Side-chain swaps in an antibody Fv against Gem-associated protein 6

The target, Gem-associated protein 6 from a mollusc: MTDEESEDLHVIFKKDPEEWMQYVYKQVSITTDDERDHIGWVYTVDPVSETFVLVRFSGEKYKLELVFGHAVRTVTILNDSTETNKERLDRLFRYDTFNNLSQEELKKKQKLLKLWLCKNRIPVTVSGSNGELLTVSDALIIKPPYGPEDCCGTNEIILGRIQGLIKNMPPDHDQW

The starting antibody Fv: VH: EVTLKESGPALVKPTQTLTLTCTFSGFSLNTILGRAGWIRQPPGKALEWLANISNNDYKGYNPSLKNRLTISKDTSKNQVVLTMTNMDPVDTATYYCARRQGPHGYVWGQGTMVTVSS VL: DIQMTQSPSSLSASVGDRVTITCLASEDVEVNLAWYQQKPGKAPKLLIYAASNLDSGVPSRFSGSGSGTDYTLTISSLQPEDFATYYCQQSFGGKATFGGGTKVEIK

Co-folded model of the target and the binder:
Amino acid sequence: MTDEESEDLHVIFKKDPEEWMQYVYKQVSITTDDERDHIGWVYTVDPVSETFVLVRFSGEKYKLELVFGHAVRTVTILNDSTETNKERLDRLFRYDTFNNLSQEELKKKQKLLKLWLCKNRIPVTVSGSNGELLTVSDALIIKPPYGPEDCCGTNEIILGRIQGLIKNMPPDHDQW
Amino acid sequence: EVTLKESGPALVKPTQTLTLTCTFSGFSLNTILGRAGWIRQPPGKALEWLANISNNDYKGYNPSLKNRLTISKDTSKNQVVLTMTNMDPVDTATYYCARRQGPHGYVWGQGTMVTVSS
Amino acid sequence: DIQMTQSPSSLSASVGDRVTITCLASEDVEVNLAWYQQKPGKAPKLLIYAASNLDSGVPSRFSGSGSGTDYTLTISSLQPEDFATYYCQQSFGGKATFGGGTKVEIK
Repeated sequence: MTDEESEDLHVIFKKDPEEWMQYVYKQVSITTDDERDHIGWVYTVDPVSETFVLVRFSGEKYKLELVFGHAVRTVTILNDSTETNKERLDRLFRYDTFNNLSQEELKKKQKLLKLWLCKNRIPVTVSGSNGELLTVSDALIIKPPYGPEDCCGTNEIILGRIQGLIKNMPPDHDQW
Repeated sequence: EVTLKESGPALVKPTQTLTLTCTFSGFSLNTILGRAGWIRQPPGKALEWLANISNNDYKGYNPSLKNRLTISKDTSKNQVVLTMTNMDPVDTATYYCARRQGPHGYVWGQGTMVTVSS
Repeated sequence: DIQMTQSPSSLSASVGDRVTITCLASEDVEVNLAWYQQKPGKAPKLLIYAASNLDSGVPSRFSGSGSGTDYTLTISSLQPEDFATYYCQQSFGGKATFGGGTKVEIK
């Protein structure tokens, strides 16, 4: 056994995405080549750049840290609970950037949501005097900034389904 | 169960060099990743970190004592060794060996009292 | 290098009291912080690591919190066996620095 190597590092960055996804939503400590311990909750692991995205919470605030995989010696799980911070982590990157979106950002979000609903076989048309509304089957309107709370309609079955799809929209689904 | 035992002289004269050895039991240093180190405590005073060494031989030293300290390890003997030069009566303390595996804190030995006097 | 300021240096409390001990780092230690309990004539014993994780076998009345430079150890209901000195310790950057200690005395 050499002092410079770790079996966990080799396993993490080999061919199996499930090896590195096991850490998501958990609290870890990542020991790097410079003998630093990087502690945080794993938001995601980027398999292309082999990068961990860690979050540290301080009350209502947070800090992000990127740890690049080639510097990683070991990864140790400190808290195995995926439920402790799952909701907070999900809110950081899915819809929390929509509160003061530019028109360009709103158009990108509209296109992404439209694509997502299409993938789920829900017919959607663009409406409104400026093309700002999404209309679902003449039953429901989705207005900017296109969150679950921005759905307007009287059919509660359709409303619940569309709100669920918006809540569960993966941020990278356009690359699937 | 991992245990640690400090050994070395109980009495050292001023200006002499102190050598302390920590012997690990329960696990082999060859097979355990982690850090080992030395902490001292003068009578009635706070804990003071001295040095540590990792499995990959990275070494850390207390900056105020750096010029007086050397840490090394011998994995074949399961030992970590601290050398402290130019001892002074103010260095009278209990010296602890401690080991840390991964992100967890230190596990401590019982400590050995070192008295520095003429 | 990182300085650790621990307060108070001593306190007296009754059994059942809530006790809070604070530790301030001169720099962000990124939750690389541990708490130890030391009884007279004994080696320190780990209580909490990574700011908030209890070591195995530590009673649940002990808790740790904090981030950045500000960290806290709390004993929710002080017991007679909790009479001891408590130390925080940062381990950021492969080094270690201890706070000055807090002596907890039972009235």

The site lies mostly on the target's strands. An acidic stretch containing Asp33, Asp34, Glu35 and Asp37 faces mainly the heavy chain, as does a patch formed by Ser29, Thr76 and Leu78. The light chain meets target Ile39 and the basic residues Arg36, Arg56 and Lys63. Residues are numbered sequentially along each chain, not by an antibody convention.

All structures and binding changes here are computed, not measured. Each variant is made from and compared with the template, the best design so far, which at first is the starting Fv.

Heavy-chain Arg100, in CDR-H3, forms a salt bridge with target Asp37. Should the R100Y variant be considered a downgrade from the template?

Prediction: Yes, a downgrade. The variant cannot be placed reliably on the target. Tyrosine has no positive charge to offer Asp37, so loss of the salt bridge is the likely cause. Arg100 stays.

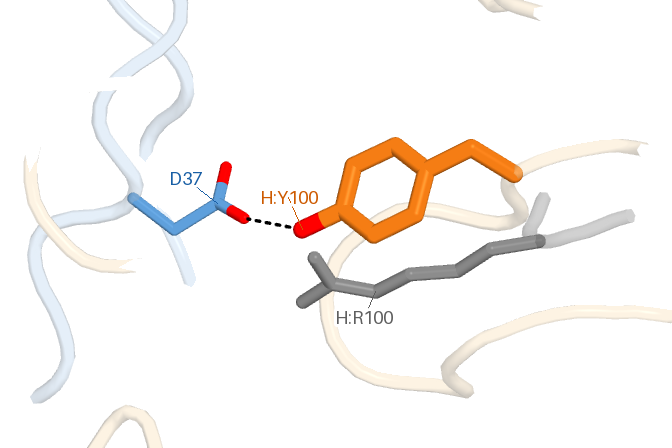
Heavy-chain R100Y beside target Asp37, with the old side chain in gray, the new one in orange and the target in blue. Here and below, any dashes link polar atoms that lie close in one sampled model; the text counts only contacts that most of the models share.

Light-chain Glu30, in CDR-L1, lies against target Arg56 and forms a salt bridge with it, but also sits near the negative target Glu65. Is E30Y an improvement or a regression?

Prediction: Neither; it performs on par. Tyrosine still rests on Arg56, without the charge pairing. Light-chain Asp28 loses its salt bridge to target Lys63, and light-chain Ala50 its contact with target Ile39. Relief from repulsion by Glu65 may offset these losses. The template is unchanged.

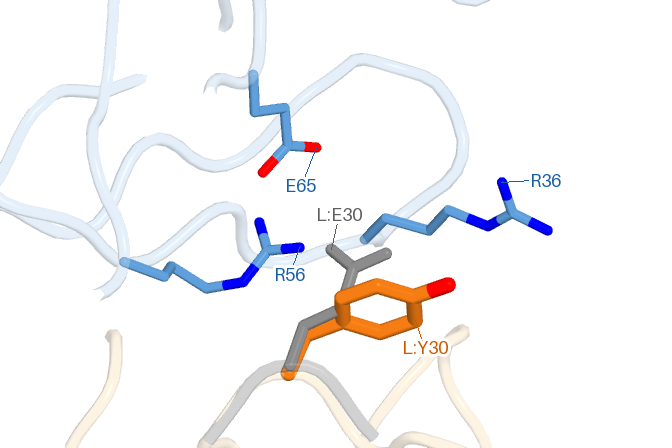
Light-chain E30Y with target Arg36, Arg56 and Glu65.

The same Glu30 can be shortened while light-chain Phe92, which leans on target Arg36 from CDR-L3, gains a hydroxyl. What are E30D and F92Y together likely to do to binding?

Prediction: Likely diminish it greatly. No dependable pose emerges. Aspartate may fall short of target Arg56, or tyrosine may crowd target Arg36, but the effects cannot be separated. Neither swap is kept.

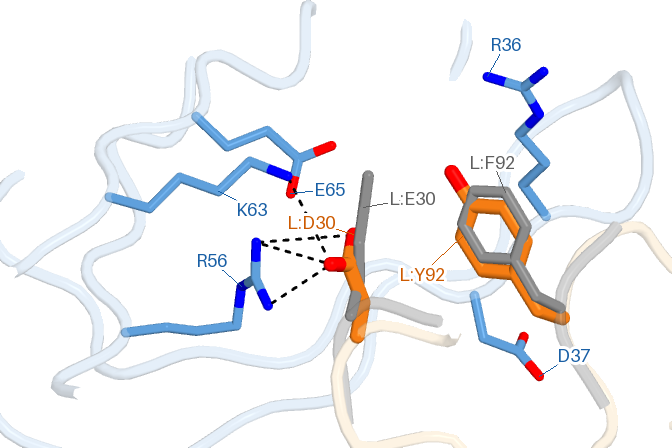
Light-chain E30D and F92Y with target Arg36, Asp37, Arg56, Lys63 and Glu65.

Heavy-chain Asn55, in CDR-H2, has no consistent contact with the target, while heavy-chain Pro103, in CDR-H3, sits on target Ser29, Thr76 and Leu78. Is N55Y with P103N harmful or helpful to the complex?

Prediction: Very harmful, and both are dropped. The binding geometry becomes uncertain. Trading a rigid, nonpolar ring for a flexible, polar side chain plausibly spoils the fit on that patch, although the new tyrosine could share the blame.

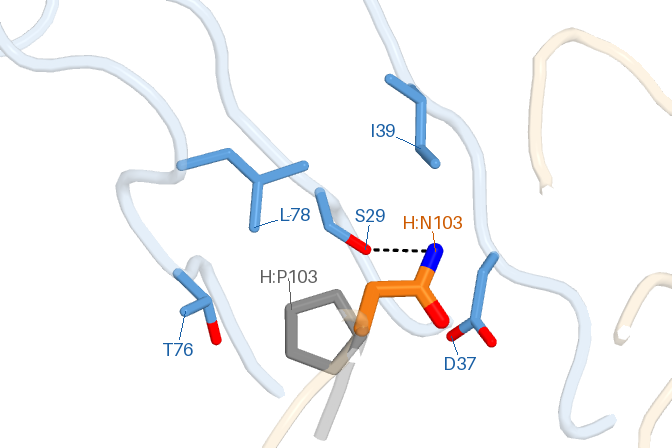
Heavy-chain P103N with target Ser29, Asp37, Ile39, Thr76 and Leu78.

Heavy-chain Arg35, in CDR-H1, forms salt bridges with target Glu35 and Asp37, as light-chain Glu30 does with target Arg56. Is the binder improved by heavy-chain R35Q with light-chain E30D?

Prediction: It appears not; binding worsens sharply, and the template stands. There is no trustworthy pose to inspect, but neutral glutamine cannot replace arginine's charge. E30D has now appeared in two poor variants and may also contribute, though neither isolates it.

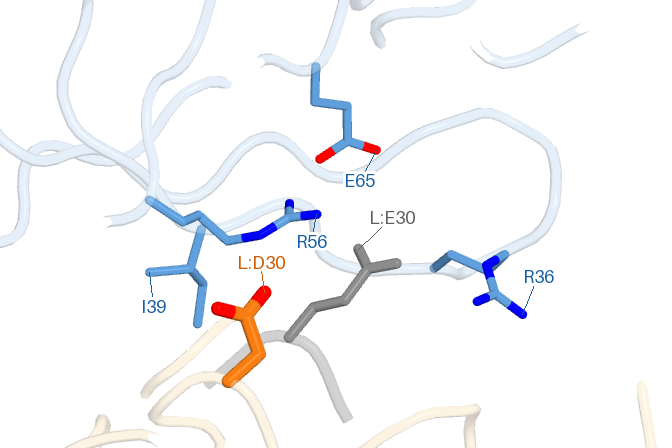
Light-chain E30D with target Arg36, Ile39, Arg56 and Glu65.

Light-chain Phe92 holds its ring against target Arg36. What is the expected binding outcome of F92L alone?

Prediction: Probably improved binding. Leucine only grazes Arg36. Light-chain Val31 gains contact with target Arg56, while light-chain Glu30 loses its salt bridge there. These contacts do not readily explain the gain; perhaps a smaller side chain lets the loop settle more easily. F92L enters the template.

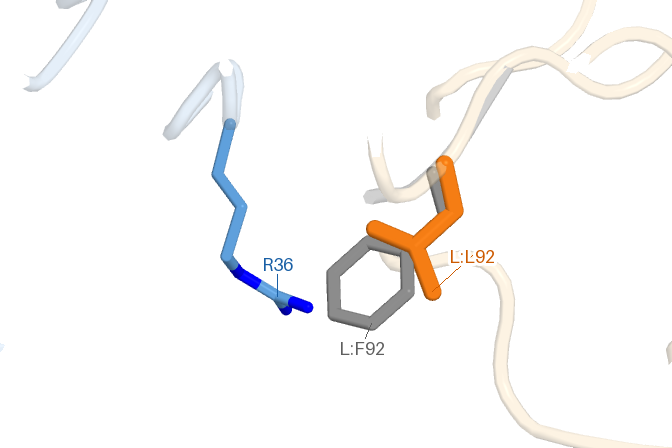
Light-chain F92L beside target Arg36.

In this template heavy-chain Ser54, in CDR-H2, lightly touches target Glu35. Should S54R be considered a downgrade?

Prediction: Yes, a severe one, with no well-defined complex. Opposite charges ought to attract, so the likelier problem is that a long arginine does not fit where serine sits. Ser54 stays.

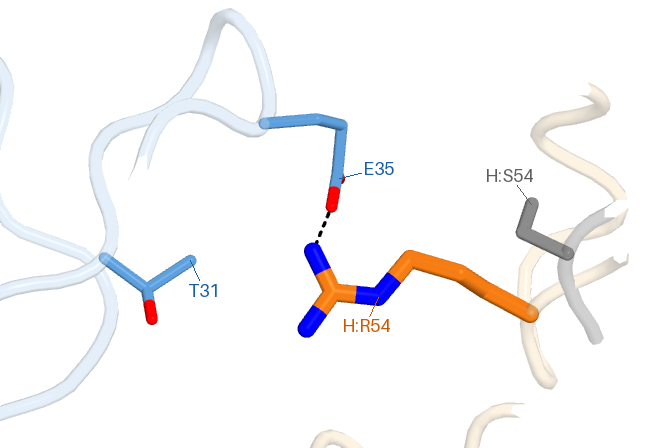
Heavy-chain S54R with target Thr31 and Glu35.

Light-chain Asn53, in CDR-L2, hydrogen-bonds to target Gln27. In terms of binding, is N53D an improvement or a regression?

Prediction: A large regression, so Asn53 is retained. The variant's own pose is uncertain. Aspartate has nearly the same shape as asparagine, which suggests that the lost hydrogen-bond donor or the added negative charge is responsible.

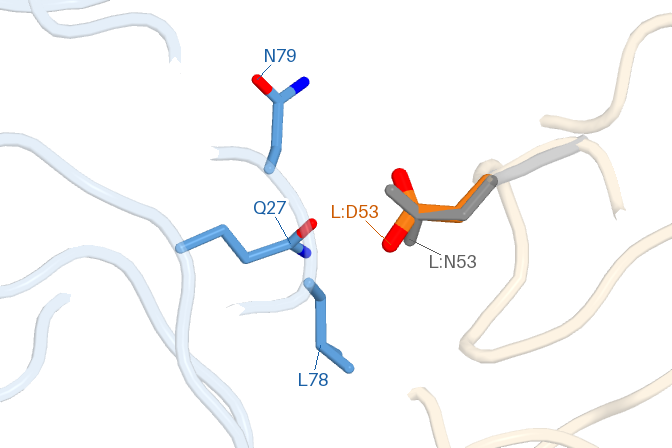
Light-chain N53D laid onto the earlier design's pose, with target Gln27, Leu78 and Asn79.

Heavy-chain Asn56, in CDR-H2, hydrogen-bonds to target Glu35, which light-chain Gly94, in CDR-L3, only brushes. What are N56R and G94I together likely to do to binding?

Prediction: Likely enhance it. The new arginine lies against target Arg73 despite their like charges, an arrangement that the flat ends of arginines can permit. Ile94 still makes little contact with Glu35. Light-chain Asn32 now meets target Ile39, and light-chain Leu92 gains a backbone-to-backbone hydrogen bond with target Asp37. Closer seating may explain the gain, but neither swap can be credited alone. Both join the template.

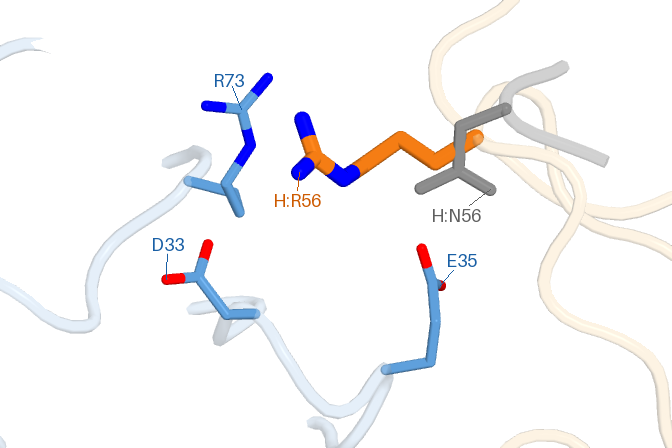
Heavy-chain N56R with target Asp33, Glu35 and Arg73.

Light-chain Leu92 now rests on target Arg36 and bonds to the backbone of Asp37, while light-chain Ile94 skims target Glu35. Is L92G with I94T harmful or helpful?

Prediction: Neither; roughly neutral. Gly92 hardly reaches Asp37, and Thr94 has no lasting contact. In possible compensation, heavy-chain Leu33 settles on target Thr31 and Thr74, and heavy-chain Tyr58 hydrogen-bonds to the backbone of target Asp33. Bulk seems dispensable at these light-chain positions, but the template keeps Leu92 and Ile94.

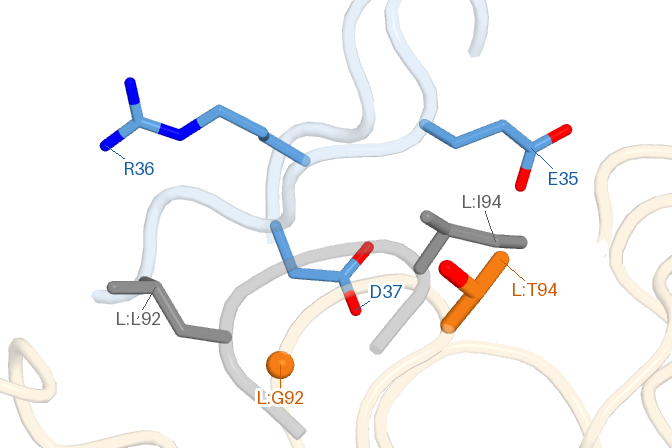
Light-chain L92G and I94T with target Glu35, Arg36 and Asp37.

In the template, heavy-chain Leu33 of CDR-H1 makes only glancing contact with target Thr74. Is the binder improved by L33G?

Prediction: It appears not; binding is about the same. Glycine's contact is also marginal, and neighboring heavy-chain Ile32 comes to rest on Thr74. The leucine probably supplies little that a neighbor cannot replace. The swap is not adopted.

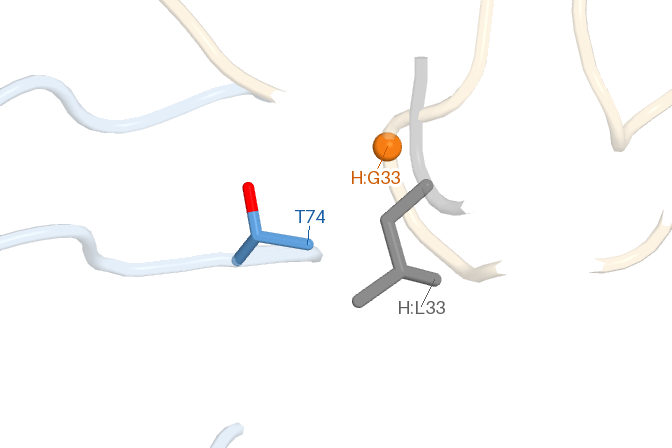
Heavy-chain L33G beside target Thr74.

Light-chain Val31, in CDR-L1, fits against target Ile39 and Arg56, while heavy-chain Leu33 remains at the fringe of target Thr74. What is the expected outcome of heavy-chain L33V with light-chain V31L?

Prediction: Probably improved binding. Val33 scarcely touches Thr74, Leu31 keeps the same partners, and light-chain Ile94 gains a backbone-to-backbone hydrogen bond with target Glu35. Leucine may better fill the space between Ile39 and the nonpolar stem of target Arg56. The neutral result for L33G fits that reading, though it does not exclude a role for Val33. Both swaps are carried forward.

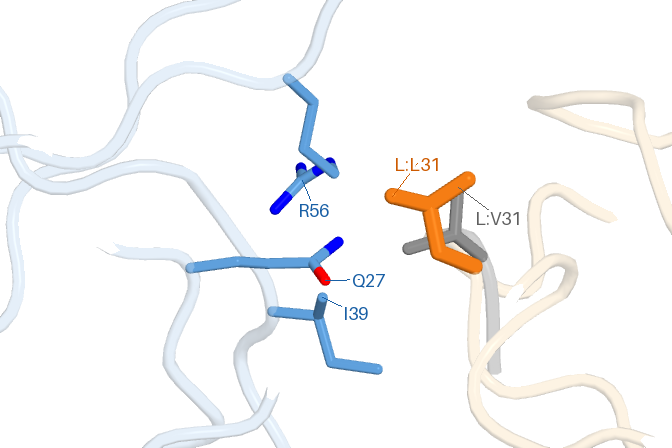
Light-chain V31L with target Gln27, Ile39 and Arg56.

Heavy-chain Leu29, in CDR-H1, has no regular target contact, and heavy-chain Ser54 now sits against target Glu35 and hydrogen-bonds to it. Should L29T with S54D be considered a downgrade?

Prediction: No, essentially a lateral move. Thr29 stays out of contact, and Asp54 touches Glu35 without the hydrogen bond. The pose shifts, and heavy-chain Arg35 loses its salt bridges to target Glu35 and Asp37. The charge of heavy-chain Arg56 also moves away from target Arg73, which may help, but the contacts do not fully explain the even result. Neither swap is kept.

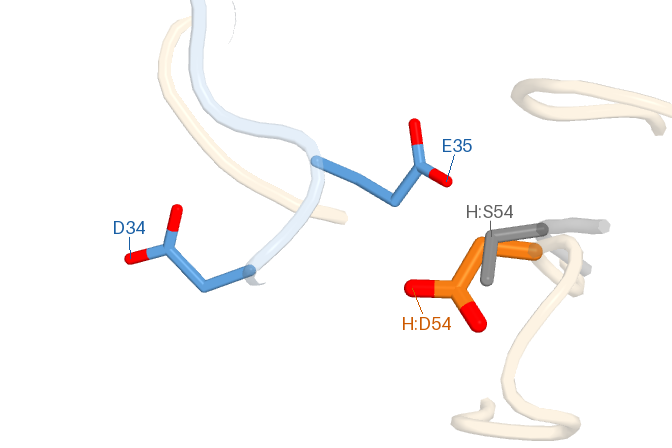
Heavy-chain S54D with target Asp34 and Glu35, the old binder laid onto the new pose.

Heavy-chain Asn55 still has no stable partner on the target. Is N55D an improvement or a regression?

Prediction: Neither; it performs on par. Aspartate brings a negative charge near target Glu35, and light-chain Glu30 loses the salt bridge to target Arg56 that it makes in this template. Neither change has an evident cost, perhaps because water screens these charges. Asn55 stays.

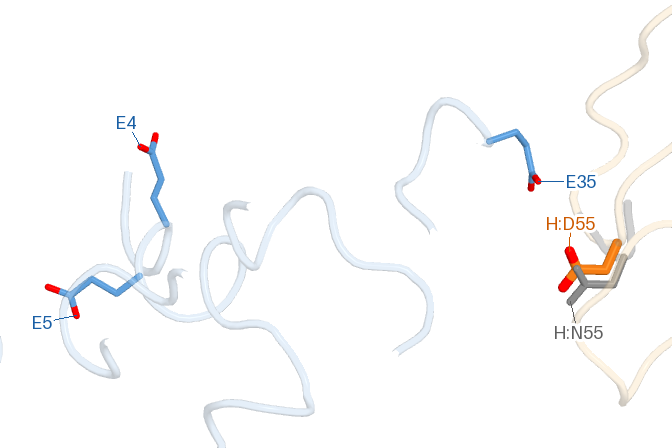
Heavy-chain N55D with target Glu4, Glu5 and Glu35.

Heavy-chain Gly34, in CDR-H1, makes no sustained contact with the target either. What is G34T likely to do to binding?

Prediction: Likely nothing. Threonine also stays clear of the target. Heavy-chain Val33 gains contact with target Thr31 and heavy-chain Arg56 forms a salt bridge with target Asp33, while light-chain Ile94 loses its backbone bond to target Glu35. These indirect changes may cancel, and the template is unchanged.

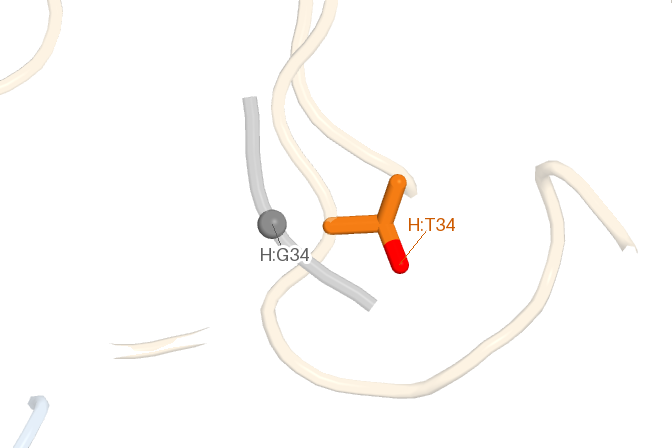
Heavy-chain G34T, with no target residue close enough to be drawn.

Heavy-chain Ser54 touches and hydrogen-bonds to target Glu35. Is S54G harmful or helpful to the complex?

Prediction: Neither; roughly neutral, and serine is retained. Glycine makes only faint contact, but the backbone of heavy-chain Asn55 picks up a hydrogen bond to Glu35. With aspartate also tolerated and arginine disfavored in an earlier template, small size seems to matter more here than the hydroxyl.

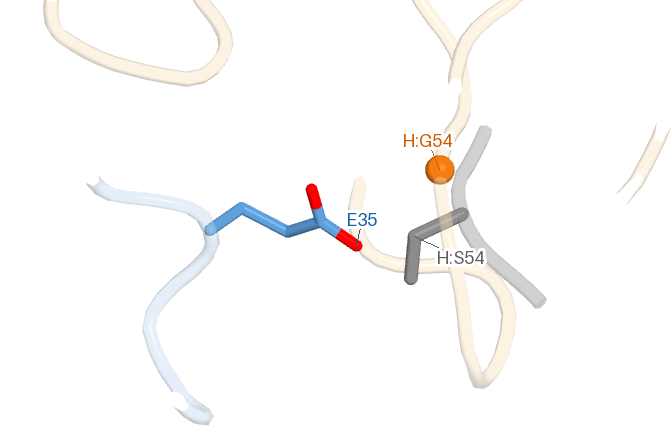
Heavy-chain S54G beside target Glu35.

The best design overall carries heavy-chain L33V and N56R with light-chain V31L, F92L and G94I. It is predicted to bind far better than the start, and its interface is modelled with moderate confidence.

Its sequence: VH: EVTLKESGPALVKPTQTLTLTCTFSGFSLNTIVGRAGWIRQPPGKALEWLANISNRDYKGYNPSLKNRLTISKDTSKNQVVLTMTNMDPVDTATYYCARRQGPHGYVWGQGTMVTVSS VL: DIQMTQSPSSLSASVGDRVTITCLASEDVELNLAWYQQKPGKAPKLLIYAASNLDSGVPSRFSGSGSGTDYTLTISSLQPEDFATYYCQQSLGIKATFGGGTKVEIK

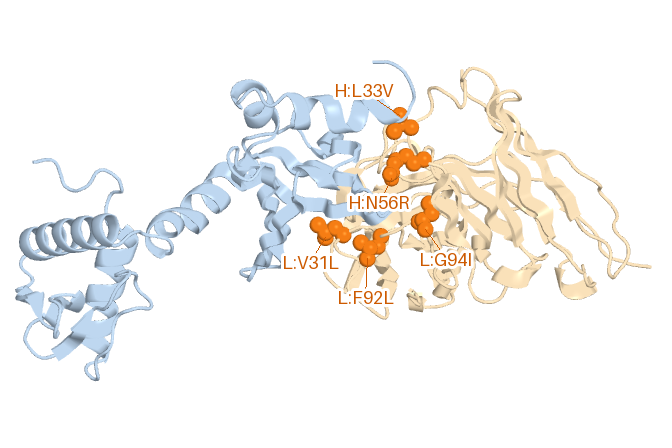
The whole final complex, with the target in pale blue, the binder in pale orange and the side chains that differ from the start as orange spheres.

The predictions favor a binder that matches both charged regions of this site. Heavy-chain Arg35 pairs with target Glu35 and Asp37, and heavy-chain Arg100 with Asp37, the evidence being cleanest for Arg100. Heavy-chain Arg56 reaches target Arg73 and the backbone of Asp33, while heavy-chain Tyr58 covers target Asp34 and Glu35. On the basic side, light-chain Asp28 pairs with target Lys63, and light-chain Glu30 with target Arg36 and Arg56, although tyrosine serves about as well at position 30.

Around these charges, the predictions favor nonpolar side chains of moderate size: heavy-chain Pro103 on target Ser29, Thr76 and Leu78, light-chain Leu31 on target Ile39 and Arg56, and leucine over phenylalanine at light-chain 92. Light-chain Asn32, Leu92 and Ile94 hydrogen-bond to the target's backbone along the acidic stretch. Heavy-chain positions 33, 34 and 55 tolerate some change. The swaps to avoid are a long side chain at heavy-chain 54, aspartate at light-chain 53 and loss of the charge at heavy-chain 100. On the weaker evidence of paired swaps, the predictions also argue against replacing heavy-chain Arg35 or Pro103 and against shortening light-chain Glu30.